# Editing a nanobody against a Sulfolobales nucleotidyl transferase domain

The target is a polymerase nucleotidyl transferase domain-containing protein from Sulfolobales.

Target sequence: MVKSKSAIESQKRMEELVRDTVYRLNERFPLREVYVFGSRARGDYKDTSDIDLIFVVDGMKDVGIIERMEAISPFIRGDVDFVVISPEEKEGHKLMKGARKVWGRGEGFLGLPVDRSD

Starting nanobody, numbered sequentially along the chain: QVQLVESGGGLVQAGGSLRLSCAASGFTISDYYGYWYRQAPGKEREWVAAISNDGSRIRYADSVKGRFTISRDNAKNTVYLQMNSLKPEDTAVYYCNVQNYSGESPGQKYWGQGTQVTVSA

Computed backbone of the complex, before any changes:
Amino acid sequence: MVKSKSAIESQKRMEELVRDTVYRLNERFPLREVYVFGSRARGDYKDTSDIDLIFVVDGMKDVGIIERMEAISPFIRGDVDFVVISPEEKEGHKLMKGARKVWGRGEGFLGLPVDRSD
Amino acid sequence: QVQLVESGGGLVQAGGSLRLSCAASGFTISDYYGYWYRQAPGKEREWVAAISNDGSRIRYADSVKGRFTISRDNAKNTVYLQMNSLKPEDTAVYYCNVQNYSGESPGQKYWGQGTQVTVSA
């Protein structure tokens, strides 16, 4: 699908949002990796789409979903929907299918997916 | 038709109370975790409160602890936010969000349209 000009500009705005979010989280938490999933990973996003992120954080193995939300939410701003997982949960996690890494400790920010057909 | 509809917003004086409701239709809310968010003019959306699908786990943002209470009535297919001791800085559009999970994997989610809460000094 050919993306509109406003959707491409929206993707660029989301790159700044992701970069700022990663910076804030990495100051407070042992953030290992960040992935995008959903429409922005597939490249069929719209300019109104939220960005869907997976945060891979050490030490979350025995922390429940609500508690992960409580810990992370103060550092999330803007139209970010997120999941927090531990590194041990990555293998076999359904969201990892089609997810694209956008940041890694030691790798830095890798950028959001773009339509490779252009 | 699937809908999630907030109600109960309005204008209230500082120190007052409001009760927000978030009613689901077209699906059963008992499988879903419930969340409240808010967005003040010129600010980013922020998380307010969360409740697990069975109501056994509840968490709040620090800014509302002791003043707001999230609850649910799965028989009425509804999530609530009781807001007491309201302050002008609580002025915002309040959004209900529900999401189910398979393990830690989020599944279907729904957002409401939002309801305006205005707290006057």

All structures and binding outcomes here are computed from models of the complex, not measured.

## Trial 1: Q99R

With Q99R, predicted binding improves. The binder's Q99, in CDR3, has no stable contact with the target. Arginine forms salt bridges with the target's D52 and D81 and lies against its F37, so a long, positive side chain appears to suit this acidic patch. The binder's Y101, P106 and K109 also gain contacts with the target's V83, K94 and D50, respectively. The edit is carried forward.

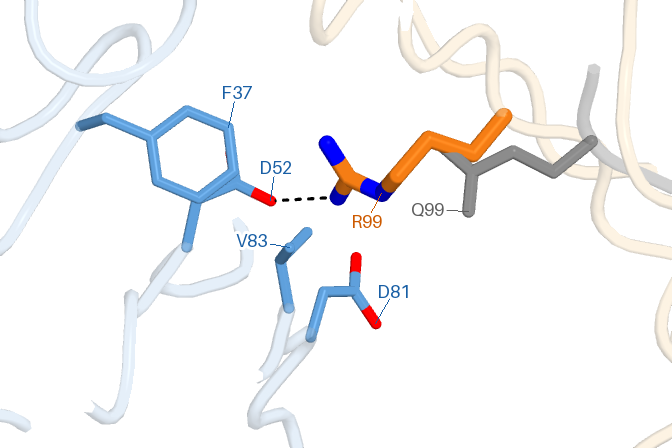
Q99R near the target's F37, D52, D81 and V83, with the old side chain in gray, the new one in orange and target residues in blue. Each close-up shows one of several predicted models, with close polar atoms joined by dashes; the text goes by what most predictions agree on, which may be fewer bonds.

## Trial 2: R99K

For R99K, the model expects binding to fall. Lysine keeps the salt bridge to the target's D81 but loses D52 and F37, and the binder's R45 also lets go of D81. Positive charge alone seems insufficient: arginine's broad, flat tip offers more ways to meet carboxylates and an aromatic ring. R99 stays.

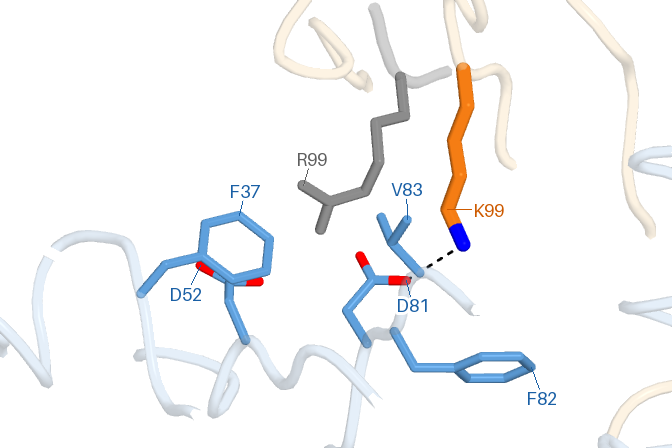
R99K near the target's F37, D52, D81, F82 and V83.

## Trial 3: R99V + G103E

R99V + G103E is predicted to be strongly unfavorable for binding. Short, uncharged valine loses all of arginine's contacts with the target's F37, D52 and D81. Farther along CDR3, glutamate rests against the target's K94, which glycine only grazed, but forms no salt bridge. Losing arginine is a plausible cause, though the two edits cannot be separated. Neither is kept.

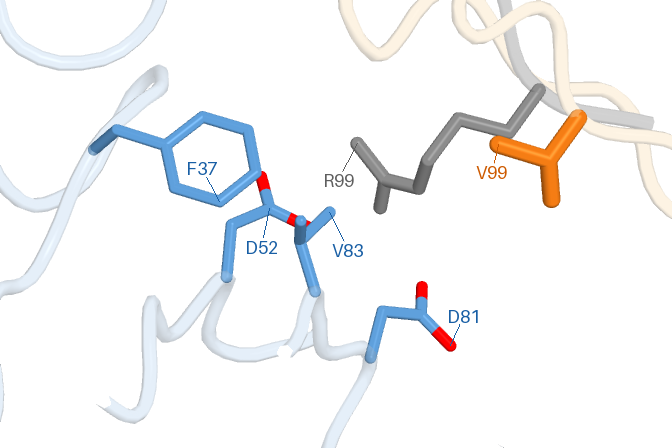
R99V near the target's F37, D52, D81 and V83.

## Trial 4: I58T + S102G

The I58T + S102G variant's engagement with the target is predicted to strengthen. The contacts do not explain why. The binder's position 58, in CDR2, only brushes the target's I66 with either side chain, and position 102, in CDR3, has no lasting contact before or after. Both edits join Q99R in the best design so far.

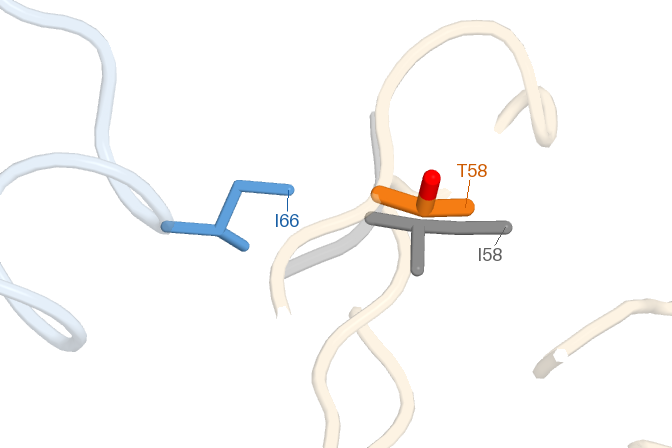
I58T near the target's I66.

## Trial 5: Y101F + G102S

With Y101F + G102S, predicted binding weakens. Phenylalanine retains tyrosine's packing against the target's I65 and V83, and the binder's position 102 still has no stable partner. Elsewhere, the binder's K109 loses its salt bridge to the target's D50. A subtle shift of CDR3 is possible, but this pair alone cannot show which edit matters. Both are dropped.

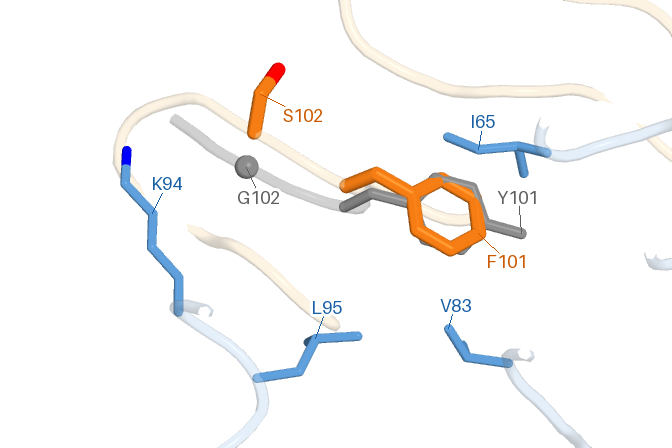
Y101F + G102S near the target's I65, V83, K94 and L95.

## Trial 6: S52V + R59Y

For S52V + R59Y, the model expects binding to fall sharply, and it cannot place the binder reliably. Both positions are in CDR2. Before the edits, the binder's S52 only skims the target's I66, whereas R59 packs against I66, E67 and E70 and forms salt bridges with both glutamates. Tyrosine cannot supply that charge, which may explain the result, though valine could contribute. Neither edit is kept.

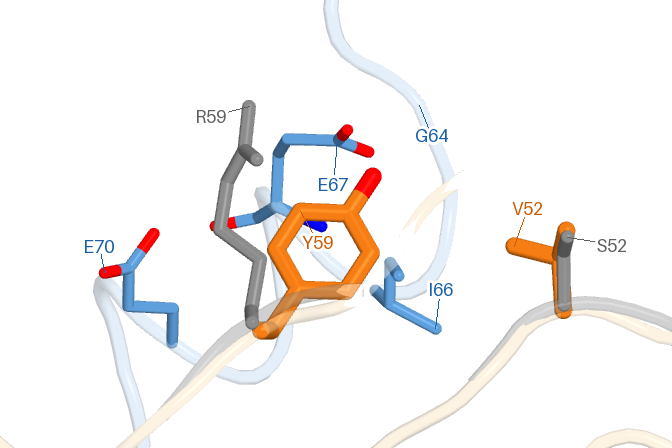
S52V + R59Y, laid onto the earlier design's pose, near the target's G64, I66, E67 and E70.

## Trial 7: Y33N + R59Q

Y33N + R59Q is predicted to be very unfavorable for binding, again without a trustworthy pose. Asparagine removes the CDR1 ring that covers the target's I65 and I66. Glutamine can donate hydrogen bonds but lacks the charge to pair with the target's E67 and E70. Both variants lacking the binder's R59 fare badly, which suggests that it matters, although each carries a second edit. Y33 and R59 stay.

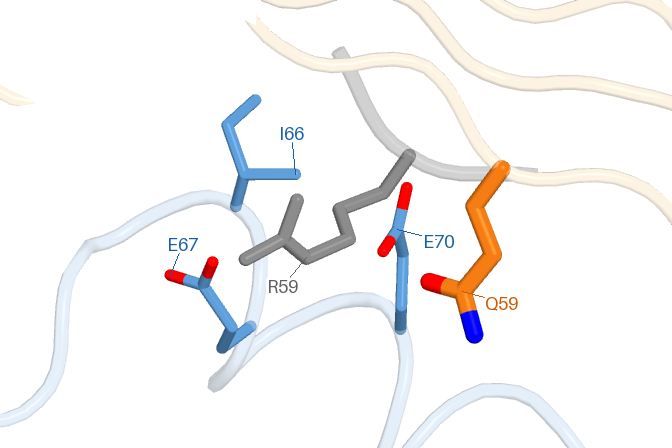
R59Q near the target's I66, E67 and E70.

## Trial 8: G102S

The G102S variant's engagement with the target likely remains steady. Neither residue has a stable target contact, although the binder's neighboring G103 loses a backbone hydrogen bond to the target's K94. G102 stays.

This single edit helps interpret two earlier pairs. If serine and glycine are about equivalent here, I58T probably accounts for the predicted gain in trial 4, and Y101F for the loss in trial 5.

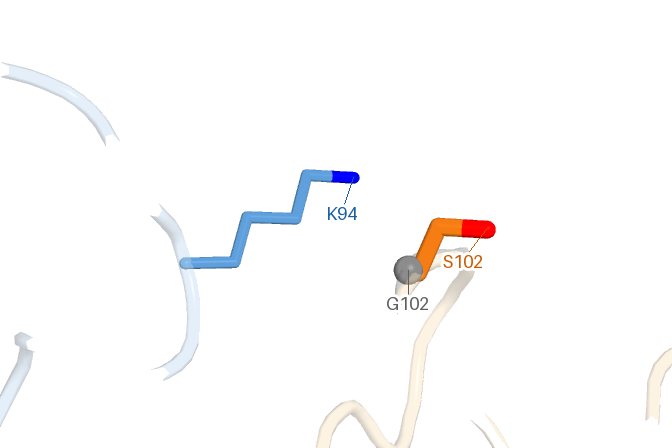
G102S near the target's K94.

## Trial 9: Y101Q + G103S

With Y101Q + G103S, predicted binding declines. Glutamine still touches the target's I65 but no longer packs against V83. Serine only grazes the target's K94, losing the backbone hydrogen bond that glycine made, and the binder's K109 parts from the target's D50. Either reduced hydrophobic coverage or an altered loop backbone could be responsible. The pair is discarded.

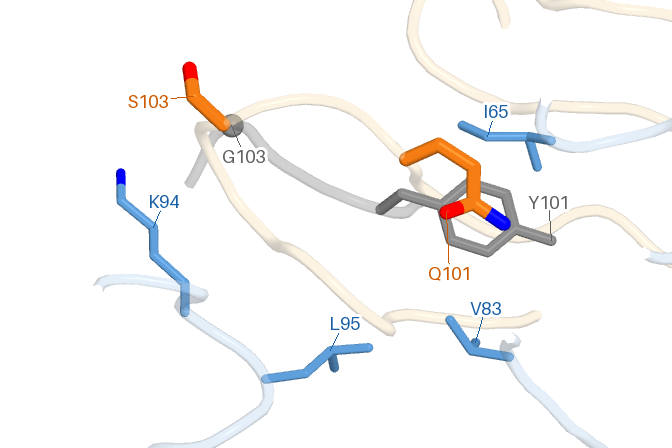
Y101Q + G103S near the target's I65, V83, K94 and L95.

## Trial 10: G102R

For G102R, the model expects binding to drop steeply. Like glycine, arginine finds no stable partner, but the contacts around it change. The binder's Y101 leaves the target's V83, and G103 loses its hydrogen bond to the target's K94. The binder's R99, paired with the target's D52 in the best design so far, switches to D81, while the binder's E104 approaches the like-charged target residue E89. Since serine is tolerated, arginine's bulk or charge probably disturbs the loop. G102 stays.

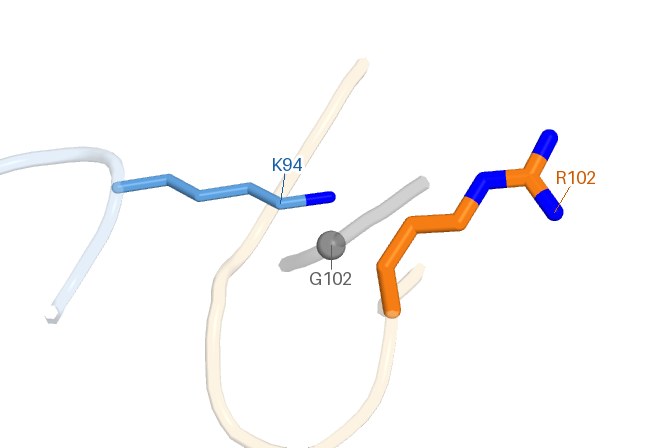
G102R near the target's K94.

## Trial 11: Y33M

Y33M is predicted to be highly unfavorable for binding. The binder's tyrosine spans the target's I65 and I66, adjacent residues on a helix, whereas methionine contacts only I65. Methionine is hydrophobic too, so the broad, rigid shape of the ring seems important. This also means that Y33N could have contributed to the result in trial 7. Y33 stays.

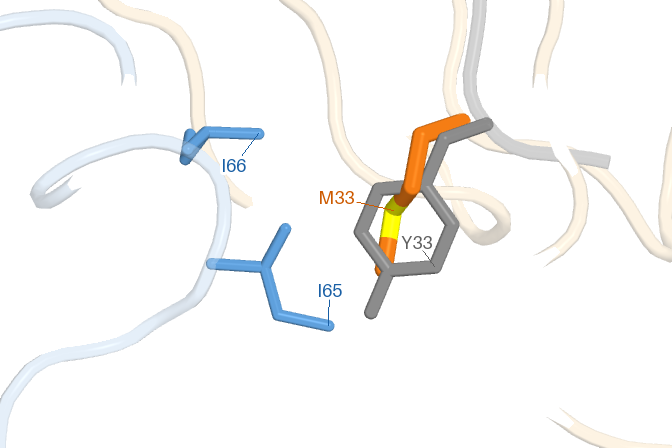
Y33M near the target's I65 and I66.

## Trial 12: Y101T

The Y101T variant's engagement with the target likely fades. Threonine keeps contact with the target's I65 but loses V83, and the binder's R99 trades the target's D52 for D81. A short side chain apparently cannot bridge the two hydrophobic residues as tyrosine does. The edit is dropped.

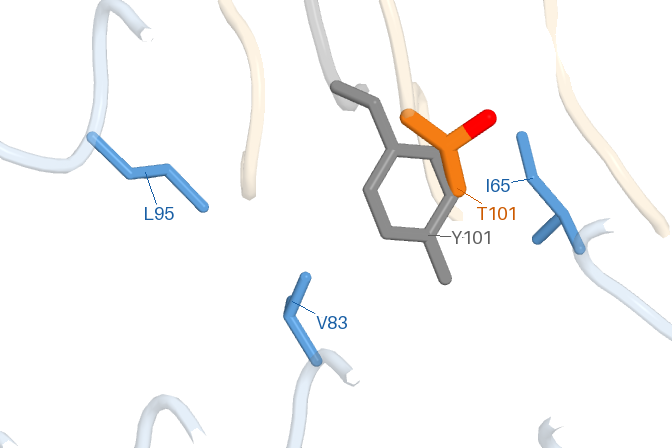
Y101T near the target's I65, V83 and L95.

## Trial 13: Y101V

With Y101V, predicted binding weakens greatly. Valine holds neither I65 nor V83 on the target, and the binder's R99 and K109 lose their salt bridges to the target's D52 and D50, respectively. Size cannot be the whole explanation, since similarly sized threonine costs less and phenylalanine also seems to fall short. Tyrosine's combination of a ring and a polar tip may be what suits this site. Y101 stays.

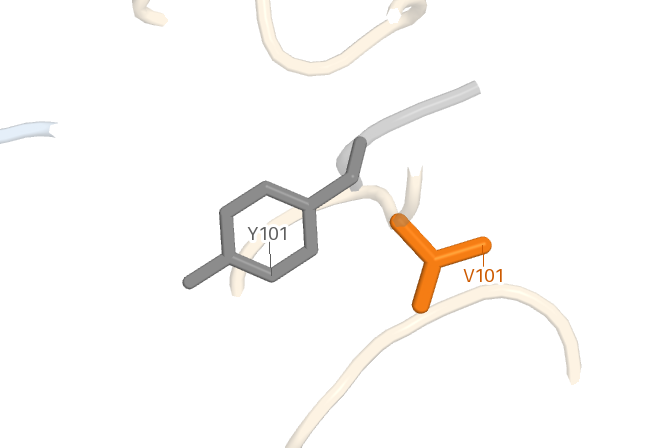
Y101V, with the old binder laid onto the new pose and no target residue close enough to be drawn.

## Trial 14: I51F + G107Y

For I51F + G107Y, the model expects binding to hold. The binder's position 51, in CDR2, scarcely touches the target's I66 either way. In CDR3, tyrosine packs against the target's F37 and L95, which glycine only skimmed. The binder's R99 exchanges the target's D52 for D81 and a hydrogen bond to the F82 backbone, while P106 and K109 lose the target's K94 and D50, respectively. The gains and losses may cancel, and neither edit is kept.

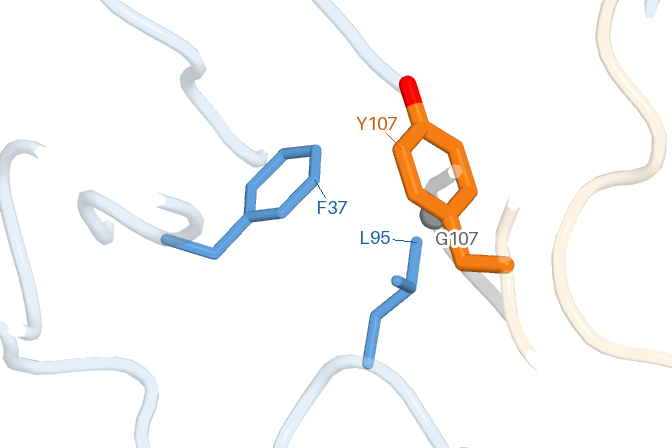
G107Y near the target's F37 and L95.

## Trial 15: P106I

P106I is predicted to be neutral for binding. Isoleucine keeps proline's packing against the target's K94 and adds L95, but the binder's G103 loses its backbone hydrogen bond to K94. Extra hydrophobic contact at this CDR3 position seems to bring no net benefit, so P106 stays.

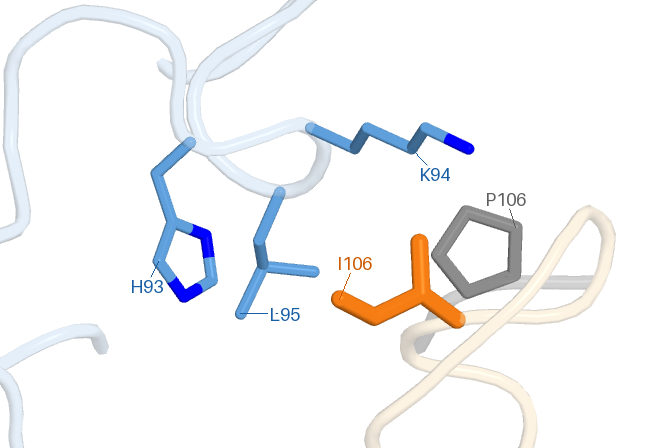
P106I near the target's H93, K94 and L95.

## Trial 16: Y32K + K109D

The Y32K + K109D variant's engagement with the target is predicted to fade sharply, and no reliable pose emerges. The binder's Y32, in CDR1, has no stable target contact beforehand, while K109, in CDR3, forms salt bridges with the target's D50, D52 and D81. Aspartate would put a negative charge among those three carboxylates. Repulsion is the likely explanation, although Y32K is not tested alone. Both edits are dropped.

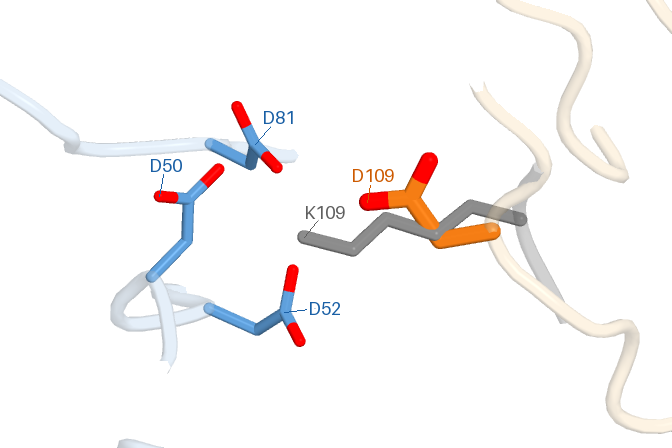
K109D, laid onto the earlier design's pose, near the target's D50, D52 and D81.

## The best design overall

The best design is the one from trial 4, carrying I58T + Q99R + S102G. It is predicted to bind far better than the starting nanobody, with moderate confidence in the modeled interface.

Final sequence: QVQLVESGGGLVQAGGSLRLSCAASGFTISDYYGYWYRQAPGKEREWVAAISNDGSRTRYADSVKGRFTISRDNAKNTVYLQMNSLKPEDTAVYYCNVRNYGGESPGQKYWGQGTQVTVSA

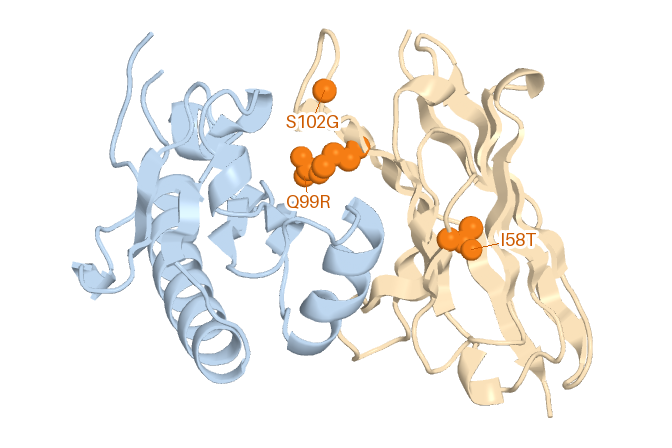
The whole final complex, with the target in pale blue, the binder in pale orange and the side chains that differ from the start as orange spheres.

## What this target wants from a binder

The predictions favor positive side chains facing two acidic patches. The target's D50, D52 and D81 are met by the binder's R45, R99 and K109, with arginine preferred over lysine at 99, where it also packs against the target's F37 and V83. The target's E67 and E70 are met by the binder's R57, R59 and K65. Of these charges, only R99 is tested by single edits.

On the hydrophobic surface, the predictions favor tyrosine at binder position 33, covering the target's I65 and I66, and at 101, bridging its I65 and V83. The binder's Y35, Y37 and W47 pack against the target's M69, though none is varied. Away from direct contact, the models prefer a small residue at binder position 102 and probably threonine at 58.

The predictions argue against removing the positive charges, placing an acid near the target's aspartates, replacing either tested interface tyrosine, or putting arginine at binder position 102. Added packing against the target's L95 brings no clear predicted gain, so a new contact is best judged together with what the rest of CDR3 gives up.